# Substitutions in an antibody Fv against Haliotis barrier-to-autointegration factor B-like

Target sequence: MAGQREPNDPTTSQKHENFGTNSMKGKLVTALPGIGDTYGANLKKNGYEMASQVLGQFLVLKTNEEDFALWLYKTAKVDEHNAKKCYKALKEWYDRFG

Starting Fv, numbered sequentially along each chain: VH: QVQLQQWGAGLLKPSETLSLTCGVYGETSFLDVWSWVRQPPGKRLEWIGEIVNSVYTNYHPSLKSRVTISLDMSKNQFSLNLTSVTAADTAVYFCARGDPSFGATFDPWGQGTLVTVSS VL: DIQMTQSPSFVSASVGDRVTITCRASQGIDDLAAWYQQKPGKAPKLVIYAASNLESGVPSRFSGSGSGTEFTLTISSLQPEDFATYYCQHHSDPPSFGQGTKLEIK

A model of the two together, with the target as the first chain:
Amino acid sequence: MAGQREPNDPTTSQKHENFGTNSMKGKLVTALPGIGDTYGANLKKNGYEMASQVLGQFLVLKTNEEDFALWLYKTAKVDEHNAKKCYKALKEWYDRFG
Amino acid sequence: QVQLQQWGAGLLKPSETLSLTCGVYGETSFLDVWSWVRQPPGKRLEWIGEIVNSVYTNYHPSLKSRVTISLDMSKNQFSLNLTSVTAADTAVYFCARGDPSFGATFDPWGQGTLVTVSS
Amino acid sequence: DIQMTQSPSFVSASVGDRVTITCRASQGIDDLAAWYQQKPGKAPKLVIYAASNLESGVPSRFSGSGSGTEFTLTISSLQPEDFATYYCQHHSDPPSFGQGTKLEIK
Repeated sequence: MAGQREPNDPTTSQKHENFGTNSMKGKLVTALPGIGDTYGANLKKNGYEMASQVLGQFLVLKTNEEDFALWLYKTAKVDEHNAKKCYKALKEWYDRFG
Repeated sequence: QVQLQQWGAGLLKPSETLSLTCGVYGETSFLDVWSWVRQPPGKRLEWIGEIVNSVYTNYHPSLKSRVTISLDMSKNQFSLNLTSVTAADTAVYFCARGDPSFGATFDPWGQGTLVTVSS
Repeated sequence: DIQMTQSPSFVSASVGDRVTITCRASQGIDDLAAWYQQKPGKAPKLVIYAASNLESGVPSRFSGSGSGTEFTLTISSLQPEDFATYYCQHHSDPPSFGQGTKLEIK
């Protein structure tokens, strides 16, 4: 993937770099839009430390926005505004790669 | 926009059950958090509990054994039952929406109901 | 549980004065703090949300600041209608309110 360092212009090399799930690999839940230190700590207490685990739950819930937002509230007390931010980011990932 | 109006009996004897109802008027959201908060005379506001979409309830640990919050979607009403009241339960009781925007604040509030438990 | 501690408990001030009220959280809460105004016999009214955002319809003389554990509400030039009790609140489980600050006319 020699062209991975190219700027925002979409080329074949740029698309390969953007394609992978590497952007989530190894990232904490606080890397998710809408999930700050407080919500991240709540998620961690319930066994969700990594962003990929929250993505897993998003997929288990069949990408349903209301069910995902309810799960975020039940699990971490995430308010609706921040749950929508998180959902939107995961849904955009899913629409590209799923 | 949402408005809340509440009703119920305001004078109780010890050991009775407090029962209040809050009517919800206007446009609502799936993740609206329907809450009860009380304020003893001259003291701070105390959160009692919440219900979301008839699926999820959460109560303050100190009240959990005595509190039930219910939601009737067909009437757009939610209710508070607090059993075995004592004088310590004397307070103004408010229903409120936990606003799901920007940190889940309480807005709007019901008008409040003074509940007095005789000693 | 996260506790909110307000100071001062009481302020006596004149119209036109600048007043600052402080709220401290027992542990970090990011910007998840709100401020309410409550007049006697009335429900609380939201003034500030997410530490620094002014609620619609609230006069611009009100402002909020802070993050983490320390938050402030400031009224830059008191008006007669601002005399009330002010409460801070955090969103956590369970939610908690400060003990209040009563602002009275001198």

All structures and outcomes here come from computational prediction, and none has been measured in an assay.

## Light S92V

What happens when valine replaces this CDR-L3 serine?

Result: Predicted affinity rises. The starting Fv has no reliable placement, whereas the mutant settles with light Val92 against target Thr38, plausibly because its nonpolar branch suits threonine's methyl group. This becomes the working design.

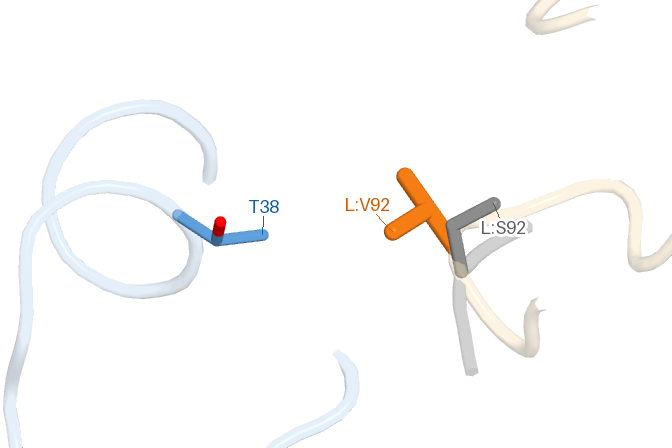
Light S92V beside target Thr38, with the old side chain gray, the new one orange and target residues blue. The close-ups each come from a single predicted structure, whose polar contacts are dashed; the text goes by what most predictions agree on, which may be fewer bonds.

## Heavy P100R and light D30E

How do longer side chains fare in CDR-H3 and CDR-L1?

Result: Computed binding holds about level. Heavy Arg100 keeps proline's backbone hydrogen bond to target Glu80 and leans on Tyr73. Light Glu30 still bonds to target Thr38 and eases the like-charge encounter with Asp37, but heavy Phe30 and Leu31 lose some packing. Neither substitution is kept.

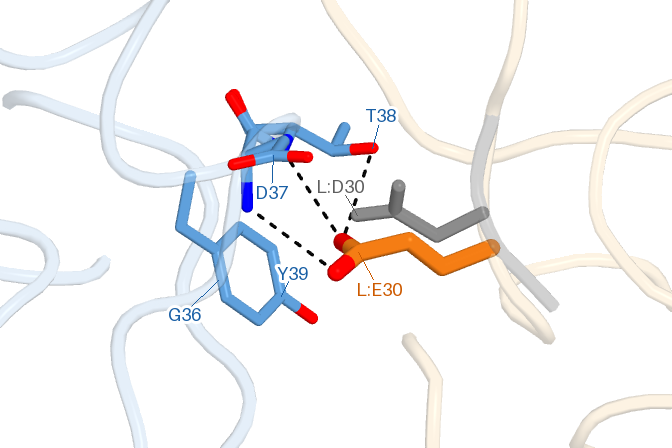
Light D30E with target Gly36, Asp37, Thr38 and Tyr39.

## Light D93E

What does lengthening this CDR-L3 acid do?

Result: Predicted affinity falls. Light Asp93 forms a salt bridge with target Lys77, while the mutant cannot be placed reliably. Since the charge is unchanged, length or geometry probably matters. Aspartate stays.

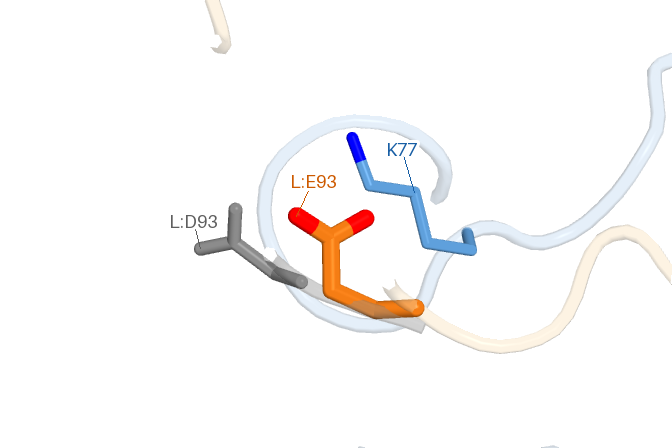
Light D93E near target Lys77.

## Heavy E50F

How does an aromatic ring fare at this CDR-H2 position?

Result: The modelled interface deteriorates sharply. Heavy Glu50 hydrogen-bonds to target Tyr73. Phenylalanine cannot replace that bond and adds bulk, either of which could explain why the binding mode becomes uncertain. Glutamate stays.

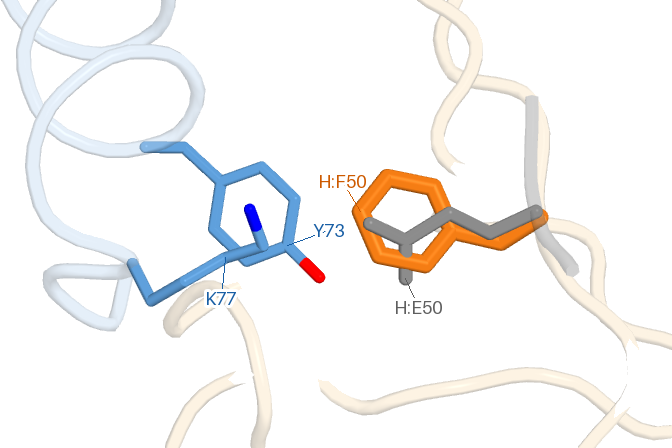
Heavy E50F overlaid on the earlier pose, with target Tyr73 and Lys77.

## Heavy F30L and light D93M

What follows from aliphatic side chains in CDR-H1 and CDR-L3?

Result: Computed binding goes down steeply, leaving no dependable pose. Heavy Phe30 rests against target Glu66 and Leu70, and leucine offers less surface. Light Met93 cannot form a salt bridge with target Lys77. Either could be responsible, and both are dropped.

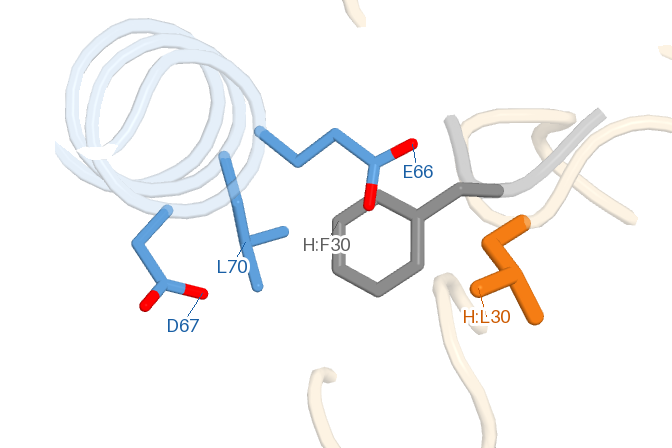
Heavy F30L overlaid on the earlier pose, with target Glu66, Asp67 and Leu70.

## Heavy S101F, heavy F102I and light G28S

What if CDR-H3's ring moves one position while CDR-L1 gains a serine?

Result: Predicted affinity falls a long way, and the placement becomes unreliable. In the working design, heavy Ser101 has no consistent partner, heavy Phe102 lies against target His81, and light Gly28 grazes target Thr38. Altered loop shapes are a possible cause, but no single substitution can be blamed. None is retained.

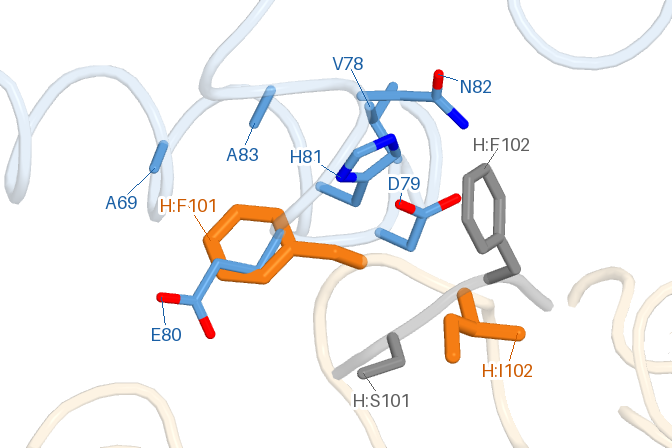
Heavy S101F and F102I overlaid on the earlier pose, near target Asp79, Glu80 and His81.

## Heavy V33F and heavy Y56R

What do a CDR-H1 ring and a CDR-H2 arginine do together?

Result: The modelled interface deteriorates badly, with no trustworthy pose. Heavy Val33 and Tyr56 both contact target Tyr73, and heavy Tyr56 also meets target Lys74 and hydrogen-bonds to Lys77. Phenylalanine may crowd the site, and arginine may repel the lysines. Both are discarded.

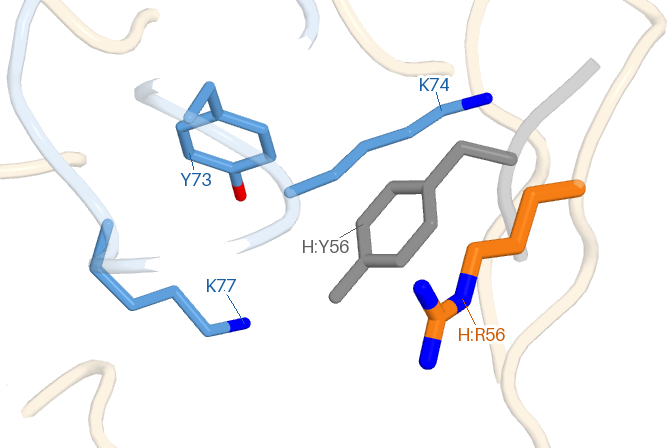
Heavy Y56R with target Tyr73, Lys74 and Lys77.

## Heavy L31M and heavy P100R

How does the CDR-H3 arginine fare alongside a CDR-H1 methionine?

Result: Computed binding goes up. Heavy Arg100 again meets target Tyr73 and bonds to Glu80's backbone, while heavy Ser101 gains a backbone hydrogen bond to target His81. Heavy Met31 retains only target Leu70 among leucine's partners, and light Asp93 loses its salt bridge, so contacts explain the gain only partly. Both substitutions join the working design.

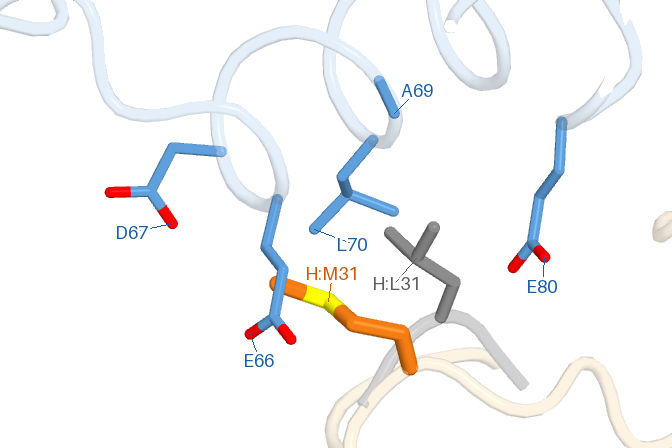
Heavy L31M with target Glu66, Ala69, Leu70 and Glu80.

## Heavy R100D and light D93N

What if CDR-H3 reverses a charge and CDR-L3 loses one?

Result: Predicted affinity falls heavily, and the Fv has no clear placement. Heavy Asp100 would put an acid near target Glu80 and offer less surface to Tyr73. Light Asn93 removes a charge beside target Lys77. Both changes may hurt, and neither is kept.

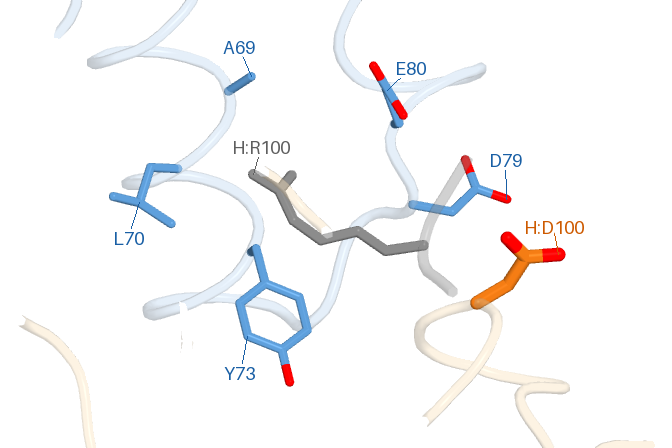
Heavy R100D with target Tyr73, Asp79 and Glu80.

## Heavy R100E and heavy G103S

How do a longer acid and a serine fare in CDR-H3?

Result: Computed binding goes far down, again without a dependable pose. Heavy Glu100 may repel target Glu80, and serine may disturb the backbone hydrogen bond from heavy Gly103 to target Asp79. Their effects cannot be separated. The working design stands.

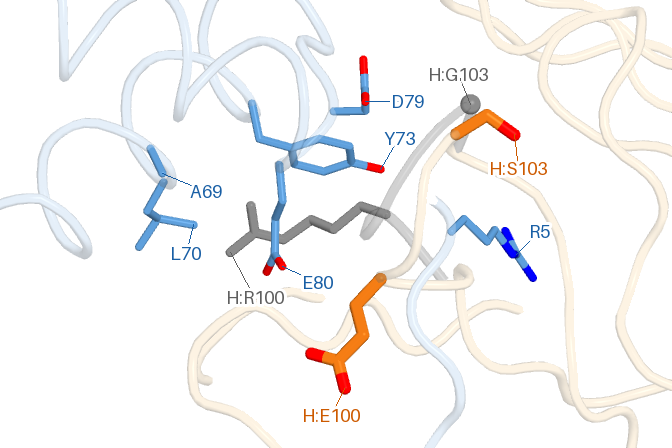
Heavy R100E and G103S overlaid on the earlier pose, with target Tyr73, Asp79 and Glu80.

## Heavy N58D and heavy A104V

What comes of an acid in CDR-H2 and a branched side chain in CDR-H3?

Result: The modelled interface improves greatly. Heavy Asn58 only brushes target Lys77, whereas aspartate forms a salt bridge with it. Heavy position 104 trades slight contact with target Asp79 for slight contact with Tyr73 and Lys77. The charge pair is an appealing explanation, though it is not tested alone. Both carry forward.

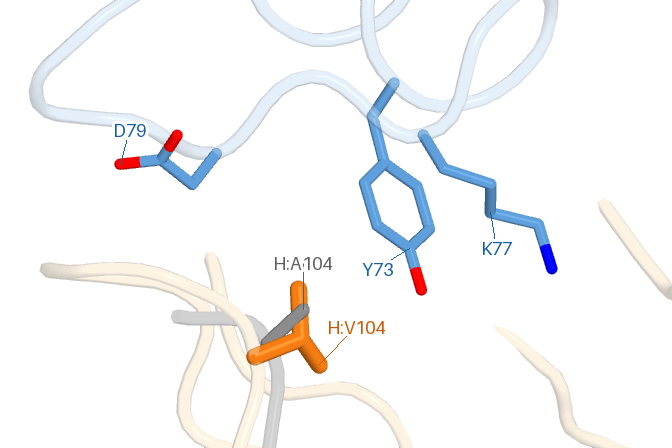
Heavy A104V with target Tyr73, Lys77 and Asp79.

## Heavy M31R, heavy N53Q and heavy F102E

What happens when each heavy CDR takes a polar substitution?

Result: Predicted affinity is essentially unchanged. Heavy Arg31 turns methionine's contact with target Glu80 into a salt bridge, heavy Gln53 skims target Leu70, and heavy Glu102 replaces phenylalanine against target His81. The new bridge brings no net gain, and the mutant is set aside.

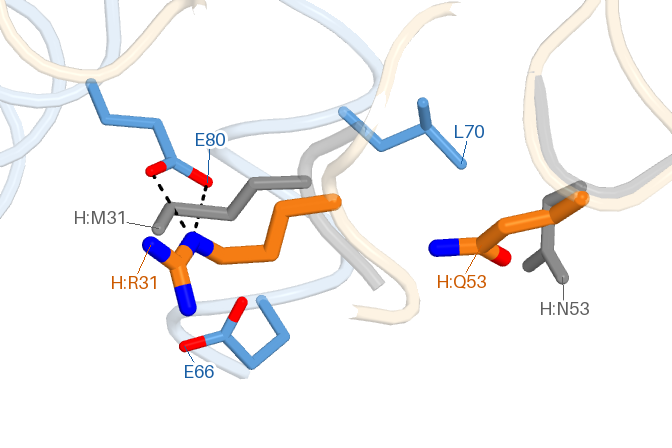
Heavy M31R and N53Q with target Glu66, Leu70 and Glu80.

## Heavy M31R, heavy G98V and light A33V

How does that arginine behave with valines in CDR-H3 and CDR-L1?

Result: Computed binding goes up. Heavy Arg31 now forms salt bridges with target Glu66 and Asp67 and lies along Leu70. Heavy Val98 brushes target Tyr73, while light Val33 has no consistent target contact. The valines may help indirectly by shaping the loops, but credit belongs to the set, which enters the working design.

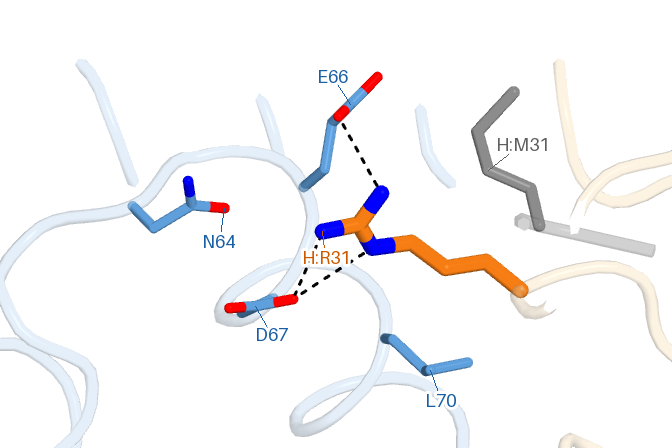
Heavy M31R, with the old binder overlaid on the new pose, near target Glu66, Asp67 and Leu70.

## Heavy V104A and light V92T

What if one CDR3 valine shrinks and the other turns polar?

Result: The modelled interface deteriorates. Heavy Val104 now sits against target Tyr73 and Asp79, whereas alanine only grazes Tyr73. Light Thr92 still meets target Thr38, but light Asp30 loses its bond to that residue's backbone. Looser packing is a plausible cause, and both valines stay.

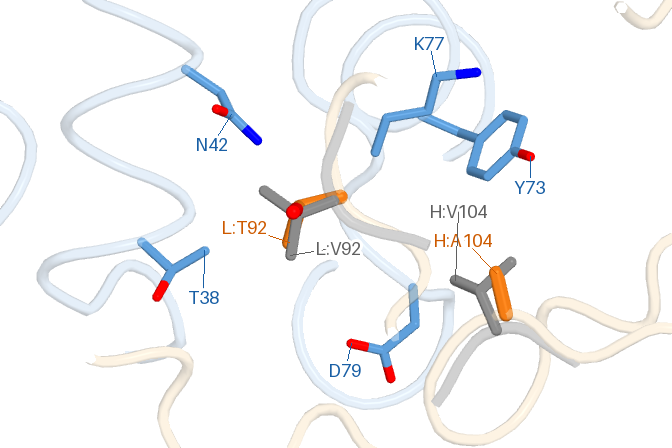
Light V92T and heavy V104A with target Thr38, Tyr73 and Asp79.

## Heavy S101G, heavy G103A and light L32T

What follows from moving CDR-H3's glycine and putting threonine in CDR-L1?

Result: Predicted affinity falls. Heavy Gly101 adds a backbone bond to target Glu80, but heavy Ala103 loses the one to target Asp79. Light Thr32 keeps target Tyr39 and gives up Thr38, while light His91 leaves target Tyr73 for Tyr39 and Lys77. The losses apparently outweigh the new bonds, so nothing is kept.

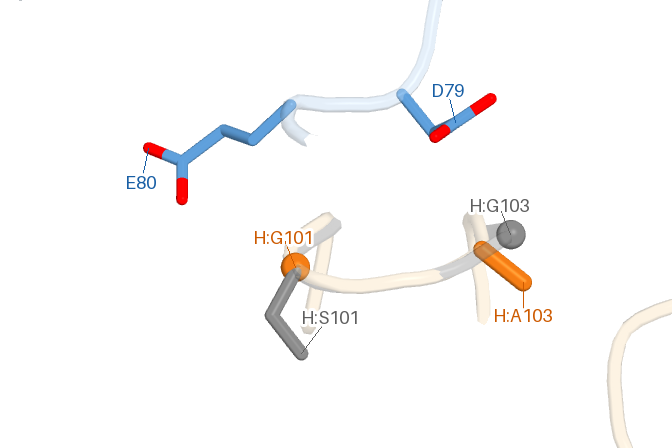
Heavy S101G and G103A with target Asp79 and Glu80.

## Heavy F102V

What does valine do in place of this CDR-H3 ring?

Result: Computed binding stays about the same. Heavy position 102 exchanges target His81 for Arg5 and Pro7, suggesting that the ring is dispensable here. The working design keeps phenylalanine.

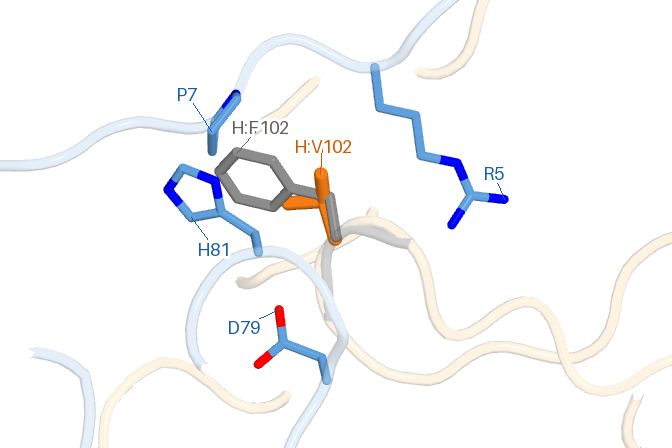
Heavy F102V, with the old binder overlaid on the new pose, near target Arg5, Pro7 and His81.

## Heavy R100W and light D30R

How do tryptophan in CDR-H3 and arginine in CDR-L1 fare?

Result: The modelled interface is about as good as before. Heavy Trp100 lacks the salt bridge that arginine now makes with target Glu80, but keeps the backbone bond and spreads onto Ala69 and Asp79. Light Arg30 swaps hydrogen bonds to target Thr38 for ones to Gly34 and Asn82, approaching the like-charged Lys85. Gains and losses may cancel, and neither substitution is adopted.

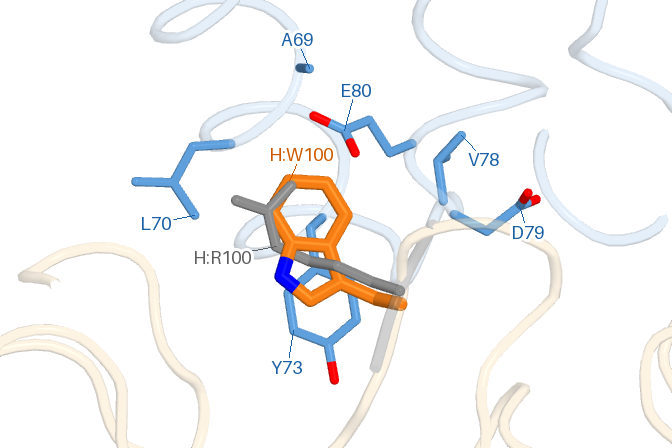
Heavy R100W with target Ala69, Leu70, Tyr73, Asp79 and Glu80.

## What the predictions favor

The best design carries heavy L31R, N58D, G98V, P100R and A104V with light A33V and S92V. Its predicted affinity is far above the start's, and its modelled interface is confident.

Final sequences: VH: QVQLQQWGAGLLKPSETLSLTCGVYGETSFRDVWSWVRQPPGKRLEWIGEIVNSVYTDYHPSLKSRVTISLDMSKNQFSLNLTSVTAADTAVYFCARVDRSFGVTFDPWGQGTLVTVSS VL: DIQMTQSPSFVSASVGDRVTITCRASQGIDDLVAWYQQKPGKAPKLVIYAASNLESGVPSRFSGSGSGTEFTLTISSLQPEDFATYYCQHHVDPPSFGQGTKLEIK

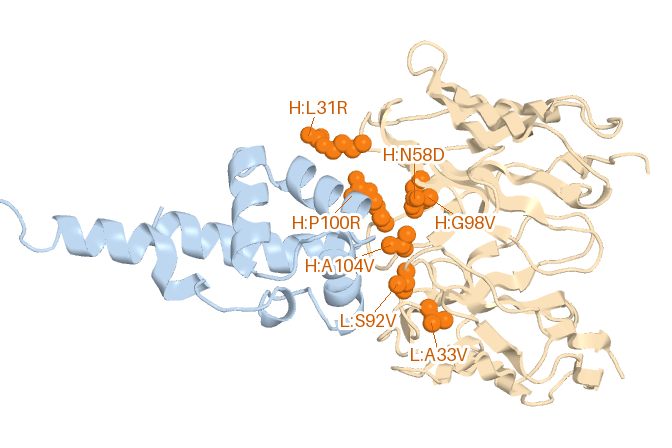
The whole final complex, with the target pale blue, the binder pale orange and side chains that differ from the start as orange spheres.

The predictions favor surrounding target Tyr73 with hydrogen-bonding partners, heavy Glu50 and light His91, and with nonpolar surface from heavy Val33, Val104 and the stem of Arg100. Target Thr38 suits light Val92 and Leu32 for packing and light Asp30 for hydrogen bonds.

Charges are best matched locally. Heavy Glu50 and Asp58 pair with target Lys77, heavy Arg31 with target Glu66 and Asp67, and heavy Arg100 with target Glu80. Light Asp93 ends up paired with target Lys45. CDR-H3 also bonds through its backbone to target Asp79, Glu80 and His81, and the predictions favor keeping heavy Gly103 there. Heavy position 102 is comparatively tolerant.

Avoid phenylalanine at heavy 50 and glutamate at light 93, each unfavorable alone. Acids at heavy 100, phenylalanine at heavy 33 and arginine at heavy 56 also look risky, although that evidence comes only from combined substitutions.